The target is a RelE/ParE family toxin from a betaproteobacterial type II toxin-antitoxin system.

Target sequence: MPGKASPAPPSANRPAASSPSMPRTRKPLELSPRAAREYHAELEYIAADDPHAAGLVFSRVERTLDLIERNPEIGTPGRLPGTREWPVARTSLTVIYRLRPTKIQVARILHQRRKFP

The site is mostly helical, with an adjoining strand and loop. The binder is an antibody Fv, numbered sequentially along each chain.

Starting design: VH: DVQLQESGPSLVKPSQTLSLTCSVTGDSISRGLWSWIRKFPGNRLEYMGYVILEGFTYYNPSLKSRISITRDTSKNQYYLDLNSVTTEDTATYYCANTNFDYWGQGTLVTVSA VL: DIVLTQSPATLSVTPGNSVSLSCRASQSVGDGLHWYQQKSHESPRLLIKAASESVSGIPSRFSGSGSGTDFTLSINSVETEDFGMYFCQQFNLKSVTFGGGTKLEIK

Computed backbone of the complex, before any changes:
Amino acid sequence: MPGKASPAPPSANRPAASSPSMPRTRKPLELSPRAAREYHAELEYIAADDPHAAGLVFSRVERTLDLIERNPEIGTPGRLPGTREWPVARTSLTVIYRLRPTKIQVARILHQRRKFP
Amino acid sequence: DVQLQESGPSLVKPSQTLSLTCSVTGDSISRGLWSWIRKFPGNRLEYMGYVILEGFTYYNPSLKSRISITRDTSKNQYYLDLNSVTTEDTATYYCANTNFDYWGQGTLVTVSA
Amino acid sequence: DIVLTQSPATLSVTPGNSVSLSCRASQSVGDGLHWYQQKSHESPRLLIKAASESVSGIPSRFSGSGSGTDFTLSINSVETEDFGMYFCQQFNLKSVTFGGGTKLEIK
Repeated sequence: MPGKASPAPPSANRPAASSPSMPRTRKPLELSPRAAREYHAELEYIAADDPHAAGLVFSRVERTLDLIERNPEIGTPGRLPGTREWPVARTSLTVIYRLRPTKIQVARILHQRRKFP
Repeated sequence: DVQLQESGPSLVKPSQTLSLTCSVTGDSISRGLWSWIRKFPGNRLEYMGYVILEGFTYYNPSLKSRISITRDTSKNQYYLDLNSVTTEDTATYYCANTNFDYWGQGTLVTVSA
Repeated sequence: DIVLTQSPATLSVTPGNSVSLSCRASQSVGDGLHWYQQKSHESPRLLIKAASESVSGIPSRFSGSGSGTDFTLSINSVETEDFGMYFCQQFNLKSVTFGGGTKLEIK
């Protein structure tokens, strides 16, 4: 399941990075060990009953992570101090992340315990 | 742009371990799904396996106890080890990313005495 | 494991004509089926994702349809550059398989 459709390019007029130490204007996105375990556990849980649905969830999470990487300020203030949150569309998952000086750190990927409204 | 490149020996003797490296630029292997695929003579493709997240793996059951896929995020590389090779493992080996929209150029590995 | 059966094994066509290639799955894969082209001495190239989604940089003459178990790749007005192998692939994290391929060749 591909997670990266051809996203629209950023509308910003910023050029590509002109310095070897900053080849791009965005910070890399990385998952904490805890977020990685939570993400993997959710994929395995879904795949036990419906491997196709697990693939869709994977694609949707990857798309959301790409969106956050390109637009780190979109997240709303999170439940955890110092974090931002952004939901994974058409899933019960939410990405909880922090903006660090050199990276975007995904702190948690939490399964919502209640059904969507 | 993402680029993947395979490297390793082109000739391996039967019963040895085939070891290949995929070097990735333009994206971080610390997230996403990173794959090995091979093409046999006769144009049949076989998915070999992937590594994901903190090094969790999936392996094609046909390769079961012979395959190992690992990674080194500090080098942005991931690896294929295929043990106990035979001439039937002669193939072109590819690495590919999460979406399979970026593939390495492929490397032919011949297993021959 | 999920088996993908592609037919025909070989399809001969005169450039300018349109063709359809079939891929059938042994069990439902929803829309999780993808199409690749591989020309001689090249790496596979993704043509269609998720059964029918277009891919940037792929000519519009390529289109995909189907869901569940029956999928079709259509090529309107085949060009000489289109000859080569075509593979379907399914991906669901617990099973990743390719079909056996269809060879598209000049008639």

At the outset, the heavy chain covers the target's strand at L29 and L31, its acidic patch of E62, D66 and E69, and a helical surface including Y39, H40 and F58. The light chain lies over target L43, P51 and their neighbours. All structures and binding effects here are computed by a model, not measured. Each variant is built on the incumbent, the best design so far, and compared with it.

Light L93->V, in CDR-L3, makes predicted binding far weaker. Leucine packs against target L43, A54 and G55, whereas with valine the model cannot place the antibody reliably. The shorter side chain probably fails to fill this hydrophobic spot.

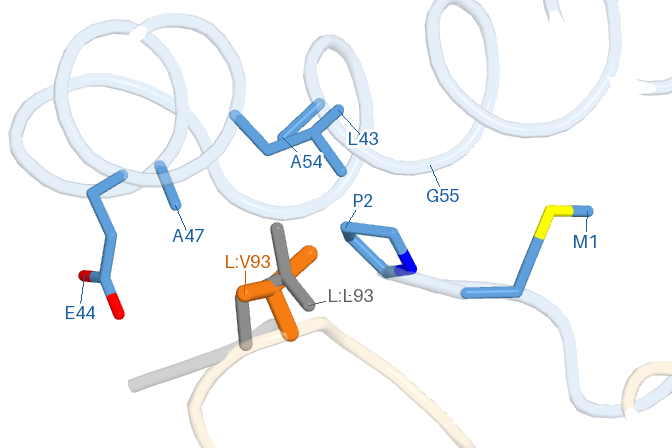
Light L93->V near target L43, A54 and G55, with the old side chain gray, the new one orange and target residues blue. In every panel, a dashed line is a polar contact in that particular model; the text counts only contacts that most of the models share.

Heavy R31->P/L33->V, in CDR-H1, gives a much poorer predicted binder. R31 lies against target L29, L31 and L65 and forms salt bridges to the acidic patch, while heavy L33 touches target F58. The variant has no dependable pose. Lost bulk or proline's rigidity could be responsible, but the substitutions cannot be judged separately.

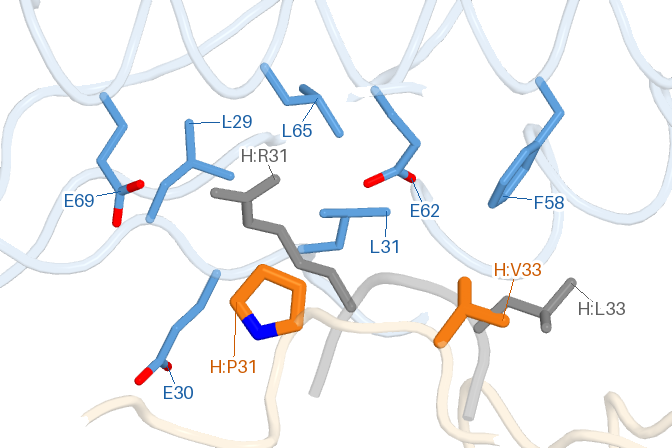
Heavy R31->P/L33->V laid onto the earlier pose, near target L29, L31, F58 and E62.

For heavy G26->W/F56->Q, the predicted effect is positive. In CDR-H1, glycine has no steady contact, but tryptophan rests on target M22 and P23, with a backbone hydrogen bond to R24. In CDR-H2, glutamine keeps phenylalanine's packing on target H40 and adds a hydrogen bond to it. The pose shifts, and light N92 gains target H52. Either substitution could supply the benefit, and both enter the incumbent.

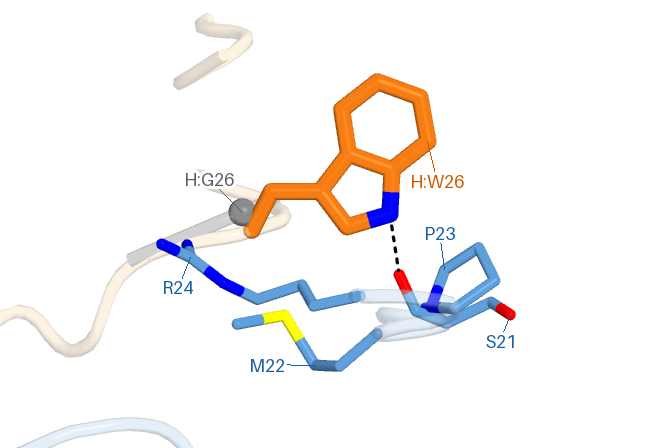
Heavy G26->W near target M22, P23 and R24, with the old binder laid onto the new pose.

With heavy L33->I, predicted binding is weaker. Both isomers touch target F58, but the pose moves. Heavy F100 gains target D66, while the salt bridges from heavy R31 to D66 and light K94 to E44 disappear, as does heavy T98's contact with F58. Branching next to the backbone may fit poorly here.

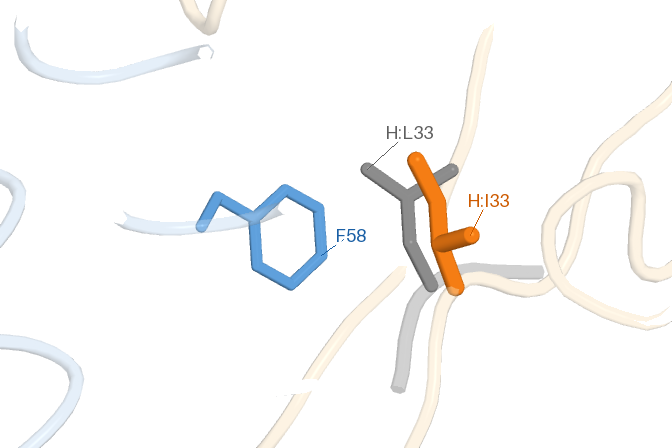
Heavy L33->I beside target F58.

Light F91->P, in CDR-L3, is far less likely to bind, by the model. The phenylalanine packs against target F58, and with proline the pose becomes uncertain. Proline removes an aromatic contact and may also distort the loop.

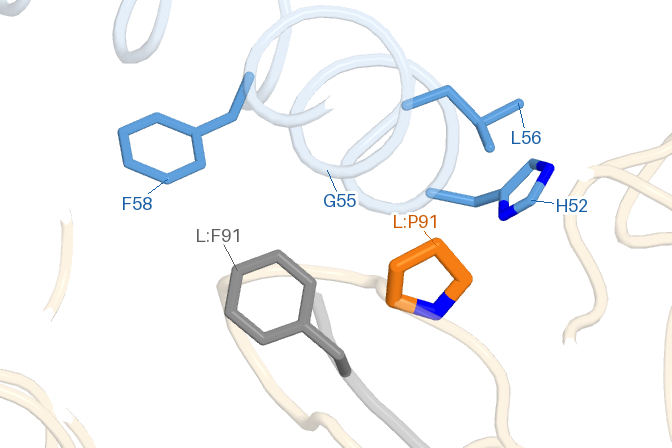
Light F91->P near target G55, L56 and F58.

Heavy F100->R, in CDR-H3, is predicted to bind more tightly. Phenylalanine has no consistent partner, while arginine forms salt bridges with target D66 and E69. The pose adjusts, and heavy N99 replaces T98 against target F58. A long, positive side chain appears well suited to the acidic patch, and R100 joins the incumbent.

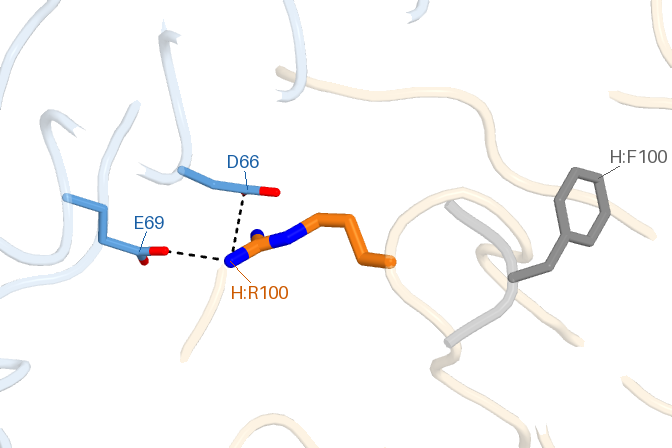
Heavy F100->R near target D66 and E69, with the old binder laid onto the new pose.

The predicted effect of heavy R31->E is strongly negative. Arginine's packing and salt bridges give way to an unresolved pose. Glutamate probably offers the target's leucines too little surface while bringing negative charge toward E62, D66 and E69.

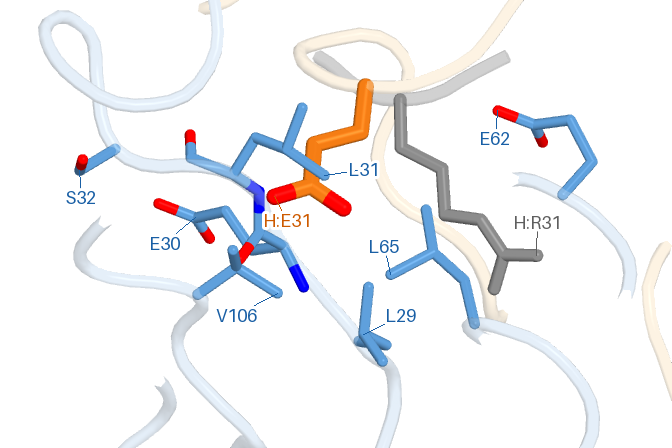
Heavy R31->E laid onto the earlier pose, near target L29, L31, E62 and L65.

Heavy G32->K/E54->S is predicted to bind much more weakly. G32, in CDR-H1, only grazes target E62, and E54, in CDR-H2, rests on target A36 and R37. No reliable complex emerges for the variant. Crowding by lysine and lost packing at serine are both possible, and the pair does not distinguish them.

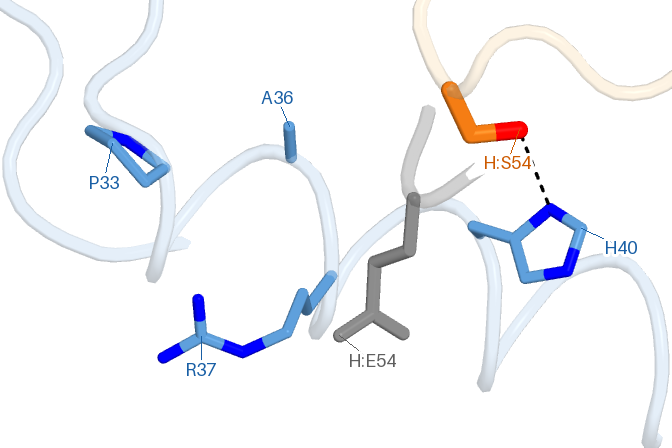
Heavy E54->S near target P33, A36, R37 and H40.

Heavy G32->V is a poorer predicted binder. Valine, like glycine, scarcely reaches target E62, and neighbouring heavy R31 loses its packing on target L65. The loop may need glycine's small size or backbone freedom.

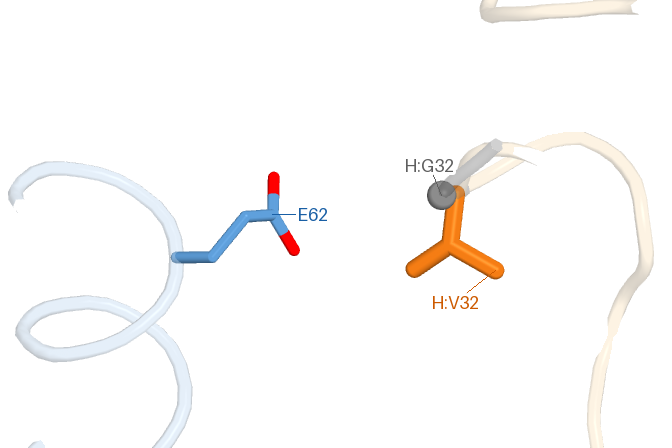
Heavy G32->V beside target E62, with the old binder laid onto the new pose.

Heavy R31->W makes predicted binding stronger. Tryptophan gives up arginine's salt bridges but still covers target L29, L31 and L65, packs on E62 and D66, and hydrogen-bonds to the backbone of L29. Heavy G32 gains a backbone hydrogen bond to E62, although heavy N99 leaves F58. Together with the proline and glutamate variants, this suggests that the position needs broad packing more than positive charge. W31 is carried forward.

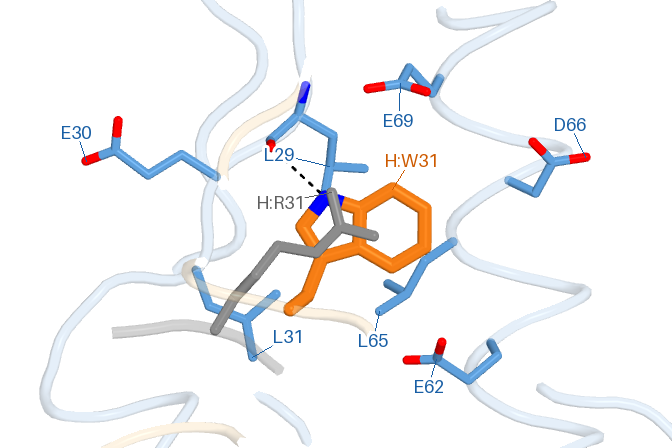
Heavy R31->W among target L29, L31, E62, L65 and D66.

Heavy D27->N, in CDR-H1, leaves predicted binding essentially unchanged. Aspartate sits near the like charge of target E69, which asparagine only brushes. Heavy R100 adds packing on D66, and light-chain contacts with target H52 rearrange. Any repulsion seems to cost little, and D27 stays.

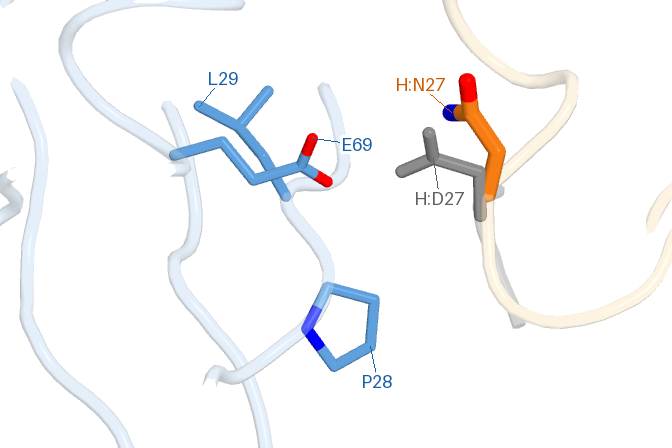
Heavy D27->N near target P28, L29 and E69.

For light V29->A, in CDR-L1, the predicted effect is neutral. Valine's packing on target H52 is exchanged for a backbone hydrogen bond to the same residue, which may compensate. The incumbent keeps valine.

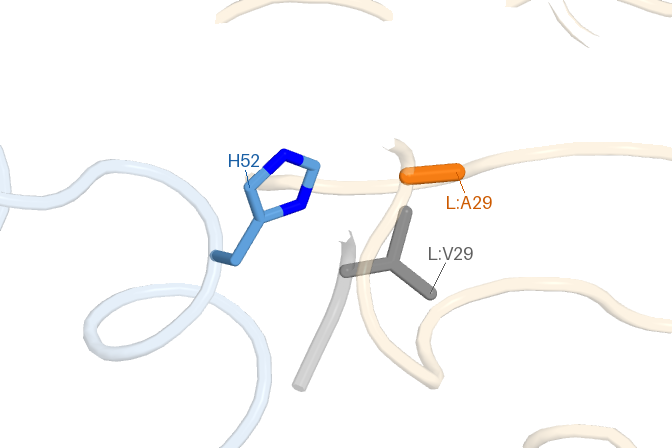
Light V29->A beside target H52.

Light S28->Y, also in CDR-L1, is about as likely to bind as the incumbent, by the model. Here a backbone hydrogen bond to target H52 gives way to packing. That histidine seems to accept either kind of contact, and serine remains.

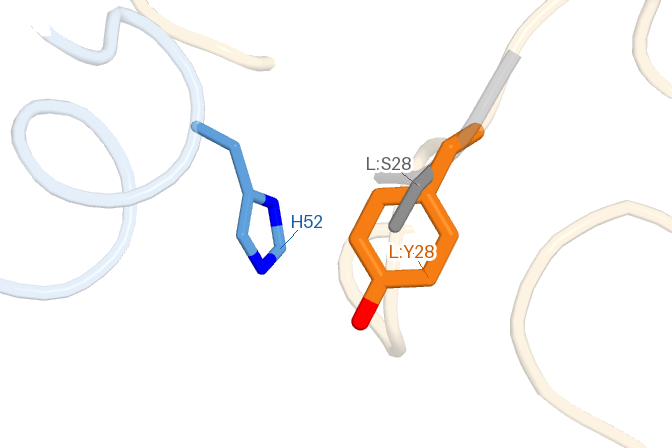
Light S28->Y beside target H52.

Heavy N97->P, in CDR-H3, is predicted to bind more weakly. Neither residue holds a steady target contact, yet the pose shifts, heavy R100 loses its salt bridges to D66 and E69, and heavy I52 leaves F58. Proline probably reshapes the loop that presents the arginine.

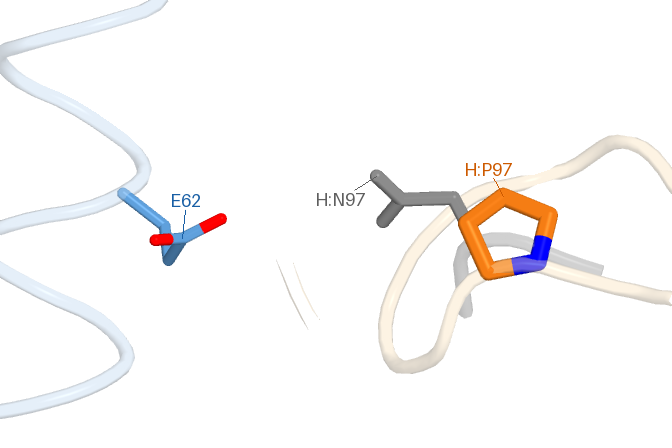
Heavy N97->P near target E62.

Heavy N99->D, in CDR-H3, makes no real difference to predicted binding and is not kept. Asparagine skims target F58, S59 and E62, while aspartate places a like charge near E62. Heavy I52 loses F58, and light V29 gains a backbone hydrogen bond to H52. This loosely engaged position appears to tolerate the charge.

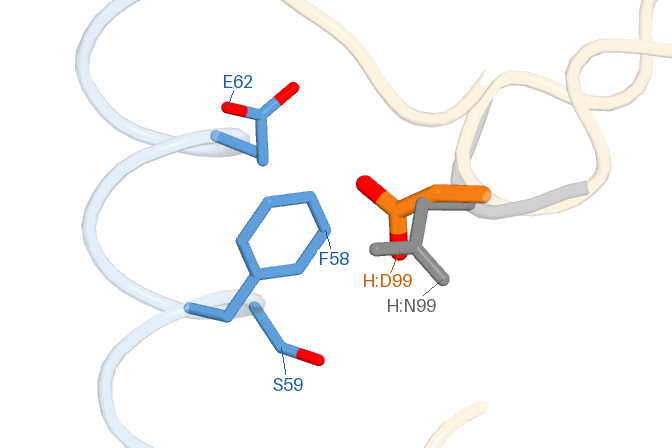
Heavy N99->D near target F58, S59 and E62.

With heavy L53->M, in CDR-H2, predicted binding is far weaker. Leucine packs on target Y39 and H40, but methionine retains only Y39. The pose moves, separating heavy S28 from target E30, heavy S30 from the L31 backbone and heavy I52 from F58. Heavy D27 also approaches the like charge of D66. New contacts, including a salt bridge from light E53 to target R60, apparently cannot compensate. Leucine's branched shape may help seat the whole heavy chain.

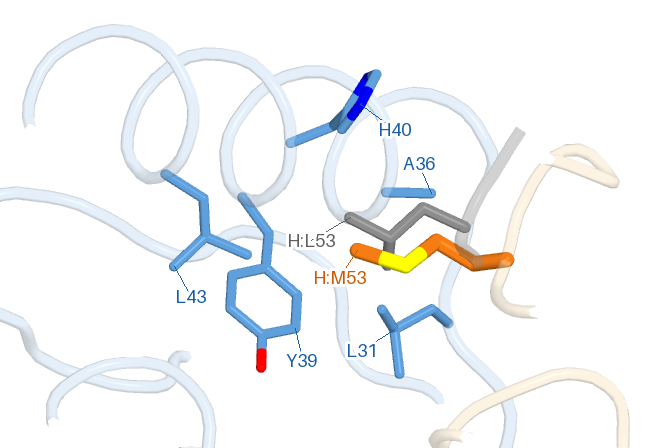
Heavy L53->M near target A36, Y39, H40 and L43.

Heavy I52->M, in CDR-H2, is an equally good predicted binder. Both residues pack on target F58, so hydrophobic character may matter more here than exact shape. Isoleucine is retained.

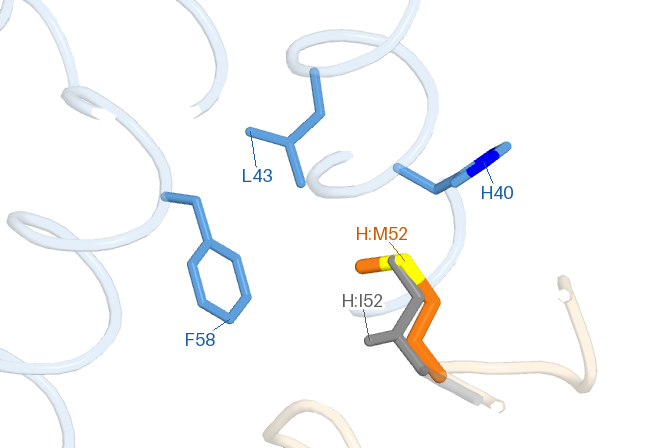
Heavy I52->M near target H40, L43 and F58.

The best design overall carries heavy G26->W/R31->W/F56->Q/F100->R and the original light chain. It is a far better predicted binder than the start, with a confidently modelled interface in which heavy W26 now lies against target R26, K27, P28 and E69.

Final design: VH: DVQLQESGPSLVKPSQTLSLTCSVTWDSISWGLWSWIRKFPGNRLEYMGYVILEGQTYYNPSLKSRISITRDTSKNQYYLDLNSVTTEDTATYYCANTNRDYWGQGTLVTVSA VL: DIVLTQSPATLSVTPGNSVSLSCRASQSVGDGLHWYQQKSHESPRLLIKAASESVSGIPSRFSGSGSGTDFTLSINSVETEDFGMYFCQQFNLKSVTFGGGTKLEIK

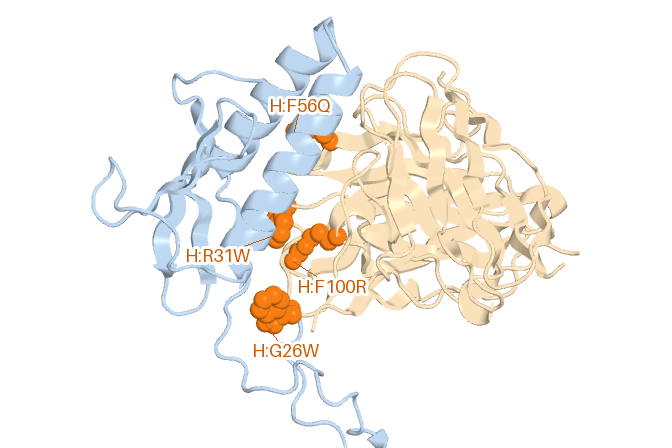
The final complex, with the target pale blue, the binder pale orange and side chains that differ from the start as orange spheres.

Against this target, the predictions favor well-fitted hydrophobic packing supported by a positive charge at the acidic patch. Heavy 31 wants a large side chain over target L29, L31 and L65, with tryptophan the best tried, and heavy 100 wants arginine facing D66 and E69. Target F58 is surrounded by heavy L33 and I52 and light F91 and L93, while heavy L53 covers Y39 and H40. The leucines at heavy 33, heavy 53 and light 93 are worth keeping, since even conservative substitutions weaken predicted binding. Heavy W26 and Q56 are favored as a pair, for loop packing and a hydrogen bond to target H40.

Heavy 27, 52 and 99 and light 28 and 29 tolerate the substitutions tried, without predicted gain. The predictions argue against glutamate at heavy 31, added bulk at heavy 32, and proline at light 91 or heavy 97, where even a residue with no steady target contact seems to support the interface.